What a helix needs to settle against an Lrp/AsnC regulator

The target is an Lrp/AsnC family transcriptional regulator from Actinomycetes, a member of a widespread family of DNA-binding proteins. The sequence used may be one domain of it.

Target sequence: MESLDQAALDQIDRAILALLQRDGRLTGAEVGRRVGLSQPAASARIQRLEKNGVITGYRAVVDPAALGLNIHAVVRLRTTHAQLARALDFASRTSEITSTLRVTGEDCLIFDVHCPQAGRLEEVVDALARYGPVTTSLVLRAYPGKPLAEATPSASRRKTPTPP

The binder is a minibinder of 69 residues, and its starting design was this.

Starting design: QLTDEQKELIRLMMRIAVHDYRNQARWYRREIEELGGKDEEEARRLERKIERARRRMKRELRAYRRLLQ

Backbone model:
């Protein structure tokens, strides 16, 4: 993964990132109109943000219910160093495990699990339980995520803009 | 009033609460056995984790039973 320290972001780059986080299907022409650039200039900036790894991808956001995935659970797994690689490998091969976080504290791994029905959730939880103690919580509602915002600097530190 | 689908989901969560407790107790008891009596402080810490897991399971089952009444 390329380092973000190699790609300084100016105000226009940040505006582009805000727009594309809300609608990834905007064209270079549409982005240009909104940030005050020609279409070729906007497209070049978007391509640079992609090449430098600031934009890591685009994807559709899909309602799990439309795919028949009506059960969403969070499974917390405390695992040992010896079991960690095996647990991660299992998760990577299991289509119902849609997100994995490695966290500090006693719960080493946190999984998002999307399943069509109760029986499949039980199977996934059983399988994860082979790698250590698990704690399972049903997700009652998932609220919409928000675009990433740049950290707000102190007002005393906002003396000059960073050049591109 | 709960729908039939909601009731089935609650029954699922009751089964999972029991499963999670049994799984946690099994793993923590194995860890206590592996200590072989050589670290009483750690064994007591693990025993407290088992009791905490049991209390969580009982609380969850009680709450879920209330929803099904």
């Amino acid at each position: 993964m390329e380092s973000l320290d190699q790609a300084a972001l100016d105000q226009i780059d940040r505006a582009i990132l805000a727009l594309l986080q809300r609608d990834g299907r905007l064209t270079g022409a549409e982005v240009g109109r909104r940030v005050g650039l020609s279409q070729p200039a906007a497209s070049a900036r978007i391509q640079r943000l992609e090449k430098n790894g600031v934009i890591t991808g685009y994807r559709a956001v899909v309602d799990p219910a439309a795919l028949g995935l009506n059960i969403h659970a969070v499974v917390r797994l405390r695992t040992t160093h010896a079991q960690l690689a095996r647990a991660l490998d299992f998760a990577s091969r299991t289509s119902e495990i849609t997100s994995t976080l490695r966290v500090t504290g006693e719960d080493c791994l946190i999984f998002d699990v999307h399943c069509p029905q109760a029986g499949r959730l039980e199977e996934v939880v059983d399988a994860l339980a082979r790698y250590g103690p698990v704690t399972t919580s049903l997700v009652l509602r998932a609220y919409p995520g928000k675009p990433l915002a740049e950290a707000t600097p102190s007002a005393s530190r906002r003396k000059t803009p960073t050049p591109p | 009033q709960l729908t039939d689908e909601q009731k089935e989901l609650i029954r699922l969560m009751m089964r999972i609460a029991v499963h999670d407790y049994r799984n946690q107790a099994r793993w923590y008891r194995r860890e206590i056995e592996e200590l072989g009596g050589k670290d009483e402080e750690e064994a007591r810490r693990l025993e407290r984790k088992i009791e905490r897991a049991r209390r969580r399971m009982k609380r969850e089952l009680r709450a879920y039973r209330r929803l099904l009444q």

Every binder residue has a number of 69 or lower, and every target residue named here is 71 or higher. The binder's first helix did most of the work, lying against a target helix (Ala118 to Tyr131) and the neighboring strand (Val134 to Leu138). Leu9, Met13 and Ile16 covered nonpolar ground around Leu121 and Leu138, with Leu12 against Ala118 and Glu122. Arg15 formed a salt bridge with Glu122, and His19 hydrogen-bonded to Asp126. Further along, Asp20, Asn23, Gln24 and Trp27 hydrogen-bonded to the stretch from Ala129 to Thr136, while Trp27 and Tyr28 rested on Pro133. At the edge, Glu31 paired with Arg78, and Arg45 and Lys49 on the second helix paired with Glu106.

Everything below is computed: a structure prediction model's view of the interface, not a laboratory measurement, decides whether a mutation counts as helpful or harmful. Each mutant was compared with the running best, which at first was the starting design.

The first mutant combined Met13→Leu and Trp27→Tyr, and it was predicted to weaken binding. Leu13 still sat against Leu138, but Tyr27 lost Trp27's hydrogen bond to the backbone of Ala129 and its contact with Tyr131, keeping only Gly132 and Pro133. The smaller ring's reduced reach may have contributed. The running best stayed as it was.

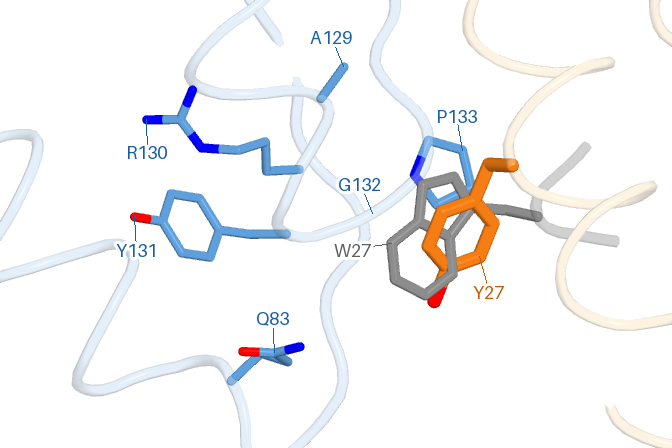
Close-up of Trp27→Tyr, with the old side chain in gray, the new one in orange, and target residues including Ala129, Tyr131, Gly132 and Pro133 in blue. Throughout, dashed lines are the polar contacts of just the one model drawn; the text counts only contacts that most of the models share.

Next came His19→Asn, Asn23→Ala and Gln24→Asn together, with a predicted effect close to neutral. Ala23 gave up Asn23's hydrogen bonds to the backbone of Ala129, Gly132 and Val134, while Asn19 kept the one to Asp126 and Asn24 the one to the backbone of Val134. Leu9, Leu12 and Ile16 gained nonpolar contacts with Leu138 or Leu140, which may have offset the loss. The mutations were not carried forward.

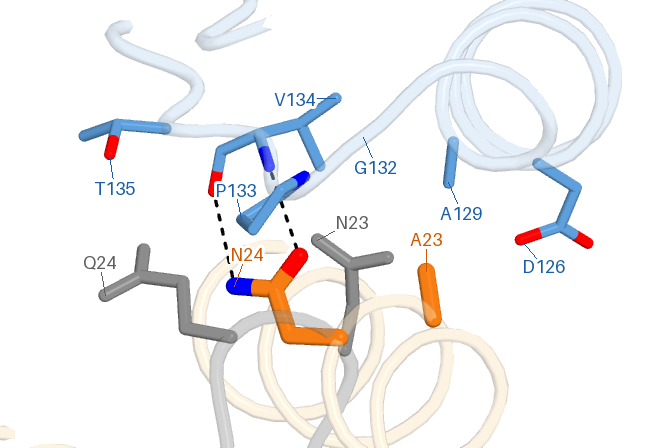
Close-up of Asn23→Ala and Gln24→Asn near the target's Ala129, Gly132, Pro133 and Val134.

Trp27→Tyr was then tried with Arg56→Lys, a change on the second helix, and the pair was predicted to diminish binding. Tyr27 again lost the hydrogen bond to Ala129's backbone and the contact with Tyr131. Arg56 had only grazed the strand around Thr136, and Lys56 made no lasting contact. Lost contact at position 27 is again a plausible reason, though the two mutations were not separated. The running best was unchanged.

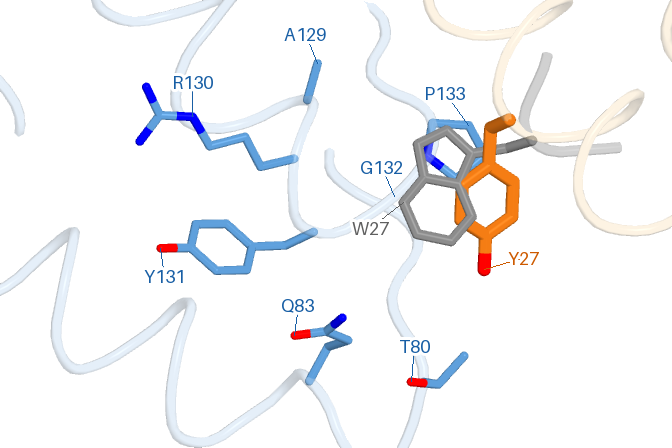
Close-up of Trp27→Tyr near the target's Ala129, Tyr131, Gly132 and Pro133.

A mutant with Asp20→Asn, Gln24→Arg, Glu31→Ile and Arg56→Tyr followed, and its predicted effect was strongly negative. The model could no longer place the binder with confidence, so the new side chains have no contacts to read. Ile31 carries no charge and could not have kept Glu31's salt bridge with Arg78, which may be part of the story. None of the four went forward.

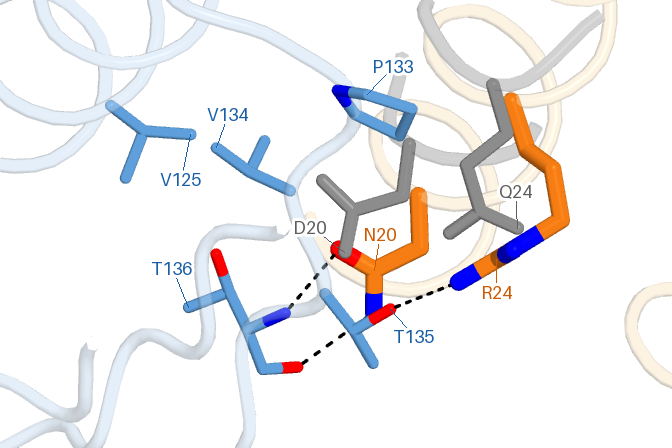
Close-up of Asp20→Asn and Gln24→Arg near the target's Pro133, Val134, Thr135 and Thr136.

The next mutant carried Leu12→Met, Asp20→Arg, Tyr28→Trp and Lys49→Gln, and was predicted to weaken binding severely. Here too the binding pose became uncertain. Asp20 had hydrogen-bonded to Thr136, through both its side chain and its backbone, and swapping a short negative side chain for a long positive one may have upset that spot. The running best still stood.

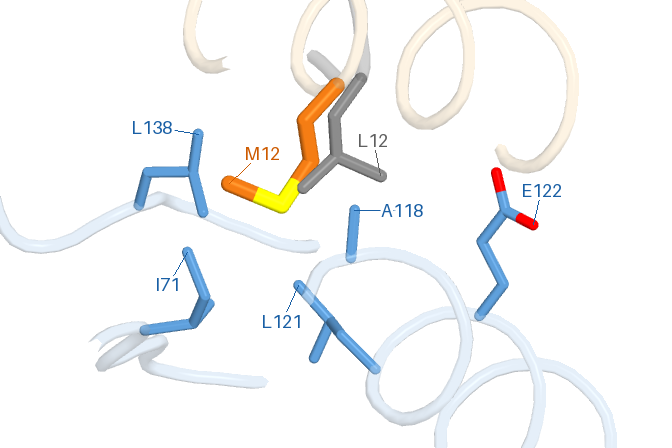
Close-up of Leu12→Met near the target's Ile71, Ala118, Leu121, Glu122 and Leu138.

His19→Asn, Gln24→Asn and Trp27→Tyr were then combined, and this mutant was predicted to strengthen binding. Asn19 kept the hydrogen bond to Asp126, Asn24 kept the one to Val134's backbone, and Tyr27 stayed on Gly132 and Pro133. Leu12 and Ile16 gained contact with Leu138, but Asn23 lost hydrogen bonds to the backbone of Ala129 and Gly132. The contacts do not clearly explain the gain, especially as Trp27→Tyr had looked unfavorable in other company. All three mutations were carried forward.

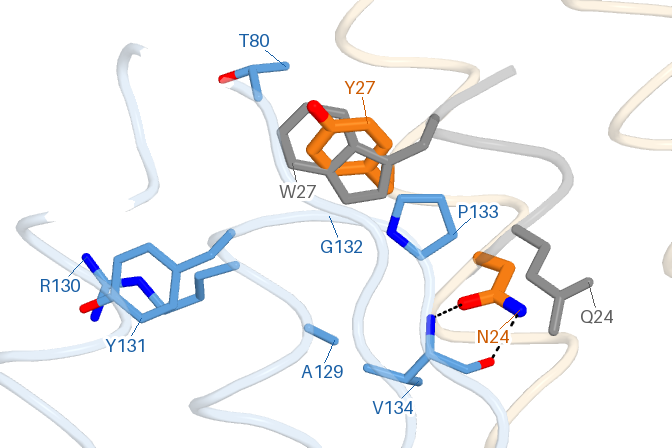
Close-up of Trp27→Tyr and Gln24→Asn near the target's Ala129, Tyr131, Gly132, Pro133 and Val134.

On that new background, Leu9→Val, Tyr27→Gln, Tyr28→Phe and Arg56→Asp were introduced together, and the predicted effect was negative by a wide margin. Confidence in the pose collapsed. Gln27 has no aromatic ring to set against Gly132 and Pro133, a possible contributor among four changes. The running best was kept.

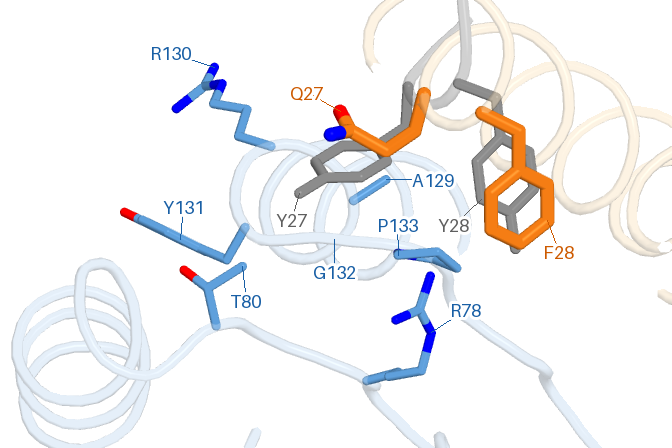
Close-up of Tyr27→Gln and Tyr28→Phe near the target's Arg78, Gly132 and Pro133.

Met13→Leu returned alongside Asn23→Ala, Lys49→Glu and Arg65→Asn, a set predicted to boost binding. Leu13 held its place on Leu138, while Ala23 only grazed Asp126 and Ala129, where Asn23 had hydrogen-bonded to Asp126. Positions 49 and 65 touched nothing steadily before or after. Arg26 now formed a salt bridge with Asp126, and that pairing of opposite charges may have helped. All four mutations joined the running best.

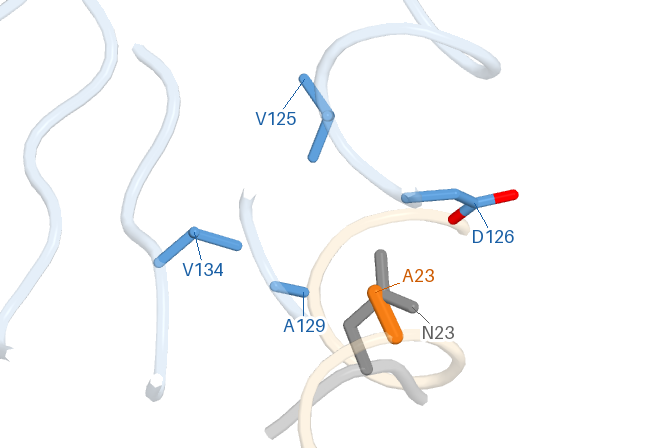
Close-up of Asn23→Ala near the target's Val125, Asp126, Ala129 and Val134.

Glu8→Gln, Arg11→Glu, Glu40→Gly and Arg44→Gln made up the next mutant, for which almost no change in binding was predicted. None of these positions had a steady target contact, before or after, which fits the flat result. The running best was left alone.

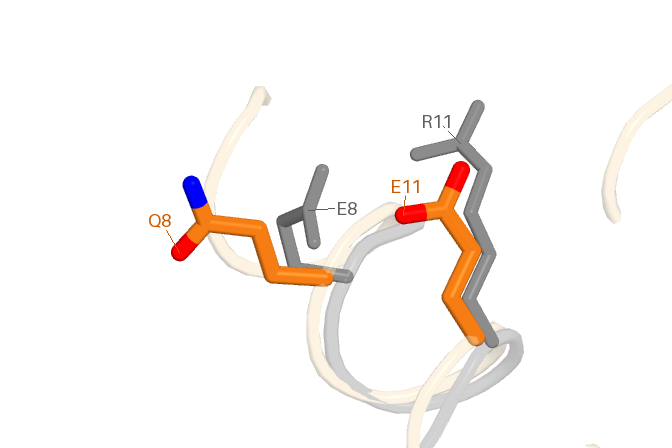
Close-up of Glu8→Gln and Arg11→Glu, with no target residue close enough to be drawn.

Leu13→Phe and Asp20→Glu came next, and together they were predicted to diminish binding greatly. Phe13 reached Ala73, Leu121 and Ser137 as well as Leu138, yet Leu9, Leu12 and Ile16 lost contacts with Leu138 or Leu140. Glu20 still hydrogen-bonded to the strand's backbone, but no longer to Thr136's side chain. The larger ring may have crowded out its neighbors. Neither mutation was kept.

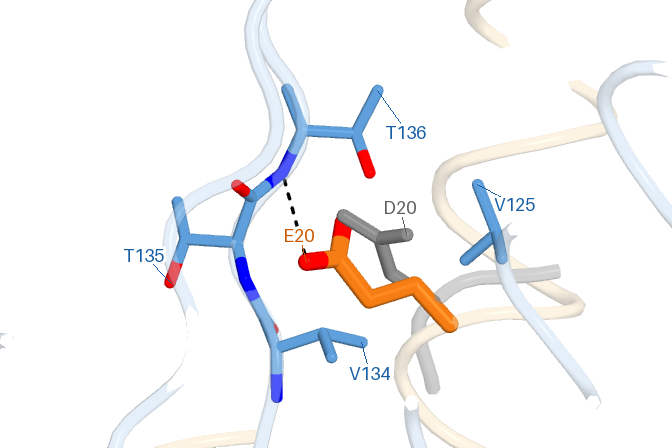
Close-up of Asp20→Glu near the target's Val125, Val134, Thr135 and Thr136.

Another mutant joined Leu9→Glu, Leu12→Arg, Ile16→Val and Tyr28→Phe, with a negative predicted effect. Glu9 stayed near Leu140, Arg12 near Leu138 and Phe28 on Pro133, while Val16 lost Leu121 and Arg15 its salt bridge with Glu122. Charged side chains against leucines are a likely poor match. The running best did not move.

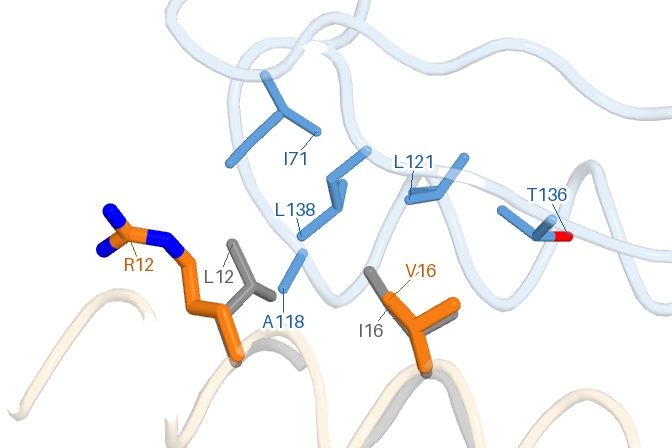
Close-up of Ile16→Val and Leu12→Arg near the target's Ile71, Leu121, Thr136 and Leu138.

Leu9→Thr was paired with Asn19→His, which restored the original residue at position 19, and the mutant was predicted to strengthen binding. Thr9 only brushed Leu138 and Leu140. His19 kept the hydrogen bond to Asp126, added one to the backbone of Glu122 and gained contact with Val125. These added contacts may account for the gain, though Leu9→Thr was not tested apart. Both mutations were carried forward.

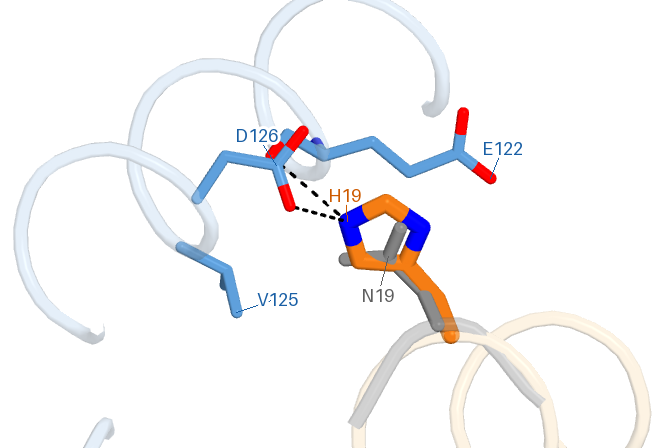
Close-up of Asn19→His near the target's Glu122, Val125 and Asp126.

Arg15→Glu, Ile16→Phe and Tyr27→Met were tried next, and binding was predicted to suffer badly. Glu15 put a negative charge near Glu122, where Arg15 had formed a salt bridge, so repulsion is a reasonable suspect. Phe16 lost Leu138 while reaching Ala118 and Glu122, and Met27 stayed on Gly132 and Pro133. The running best remained in place.

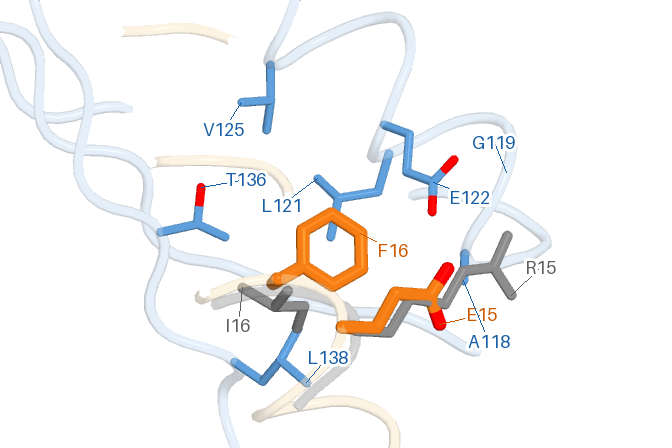
Close-up of Ile16→Phe and Arg15→Glu near the target's Ala118, Leu121, Glu122 and Leu138.

With Ala23→Lys and Tyr28→Leu, the predicted effect was again strongly negative. The model lost its confident placement of the binder. Ala23 had lain lightly beside Val125, Asp126 and Ala129, and the much longer Lys may not have fitted there, while Leu28 gave up the aromatic ring on Pro133. Neither was retained.

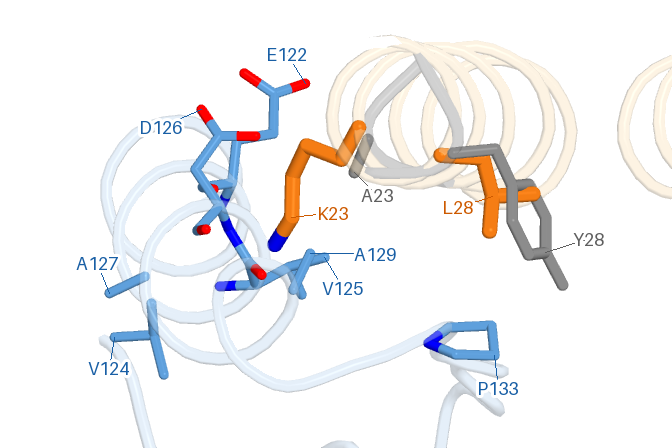
Close-up of Ala23→Lys and Tyr28→Leu, laid onto the earlier design's pose, near the target's Val125, Asp126, Ala129 and Pro133.

Leu12→Arg reappeared with Arg15→Tyr and Ile16→Leu, and this mutant was predicted to bind far more weakly. Arg12 lay against Ile71 and Leu138, Tyr15 hydrogen-bonded to Glu122 but could not replace the salt bridge, and Leu16 lost Thr136. A charge set against nonpolar residues may again have been costly. The running best was retained.

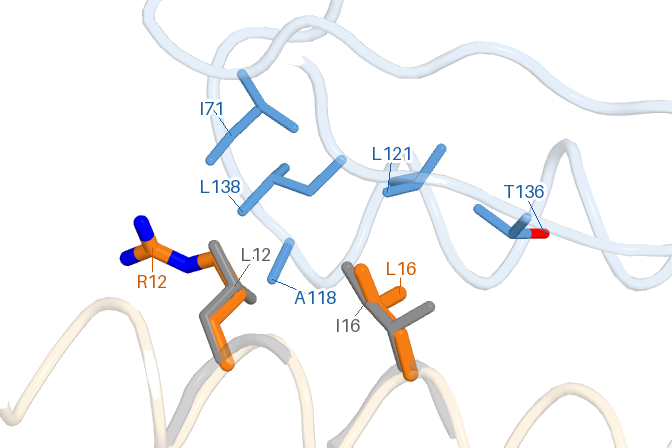
Close-up of Ile16→Leu and Leu12→Arg near the target's Ile71, Leu121, Thr136 and Leu138.

The last mutant held Arg15→Gln, His19→Arg, Arg22→Lys and Tyr27→Trp, and it was predicted to weaken binding by a large amount. Arg19 formed salt bridges with Glu122 and Asp126, and Trp27 regained Tyr131, but Gln15 merely grazed Ala118. Losing Arg15's charge pairing may have mattered, although the contacts do not fully explain so large a drop. The mutations were set aside.

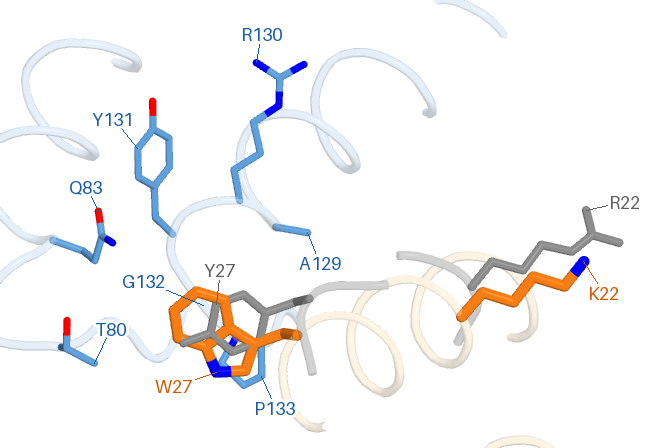
Close-up of Tyr27→Trp and Arg22→Lys near the target's Arg130, Tyr131, Gly132 and Pro133.

The overall best was therefore the mutant that brought in Thr9 and His19. It differs from the starting design by Leu9→Thr, Met13→Leu, Asn23→Ala, Gln24→Asn, Trp27→Tyr, Lys49→Glu and Arg65→Asn, and its predicted binding is far stronger.

Final design: QLTDEQKETIRLLMRIAVHDYRANARYYRREIEELGGKDEEEARRLEREIERARRRMKRELRAYNRLLQ

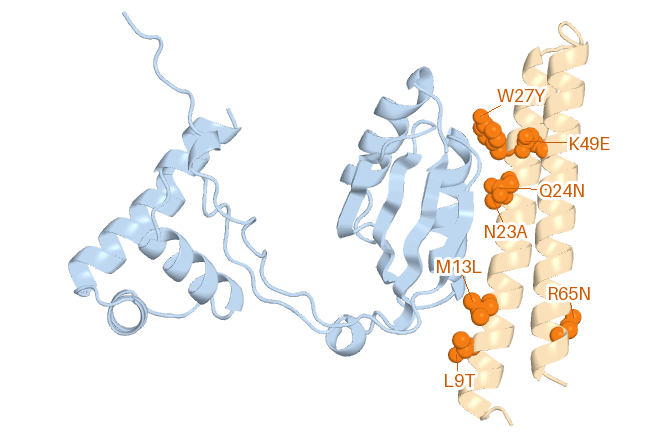
The whole final complex, with the target in pale blue, the binder in pale orange, and the side chains that differ from the start as orange spheres.

The predictions favor a first helix with a nonpolar stripe and a polar, charged flank. Leu12, Leu13 and Ile16 cover Ile71, Leu121 and Leu138. Arg at 12, Phe at 13, and Val, Leu or Phe at 16 all appeared in losing mutants, so medium-sized nonpolar side chains look safest, with no charge at 12. Position 9, at the edge, accepted Thr in a winning pair.

Beside that stripe, position 15 seems to want a positive charge facing Glu122: Glu, Tyr and Gln all came with large predicted losses. His19 suits Glu122 and Asp126, and Asn was tolerated there. Asp20 is best left alone, since Asn, Arg and Glu each arrived in much weaker mutants. Position 23 favors something small, and Asn24 keeps a hydrogen bond to Val134's backbone.

Near Gly132 and Pro133, aromatic residues look best. Tyr28 was never improved on, and Tyr27 belongs to the best design, though Trp27→Tyr helped in one setting and not in others. Most mutations were tested in groups, so these are leanings rather than proven rules for single positions. What to avoid is clearer: negative charge near Glu122, charge against the leucines, and bulk where the helix lies close to the target.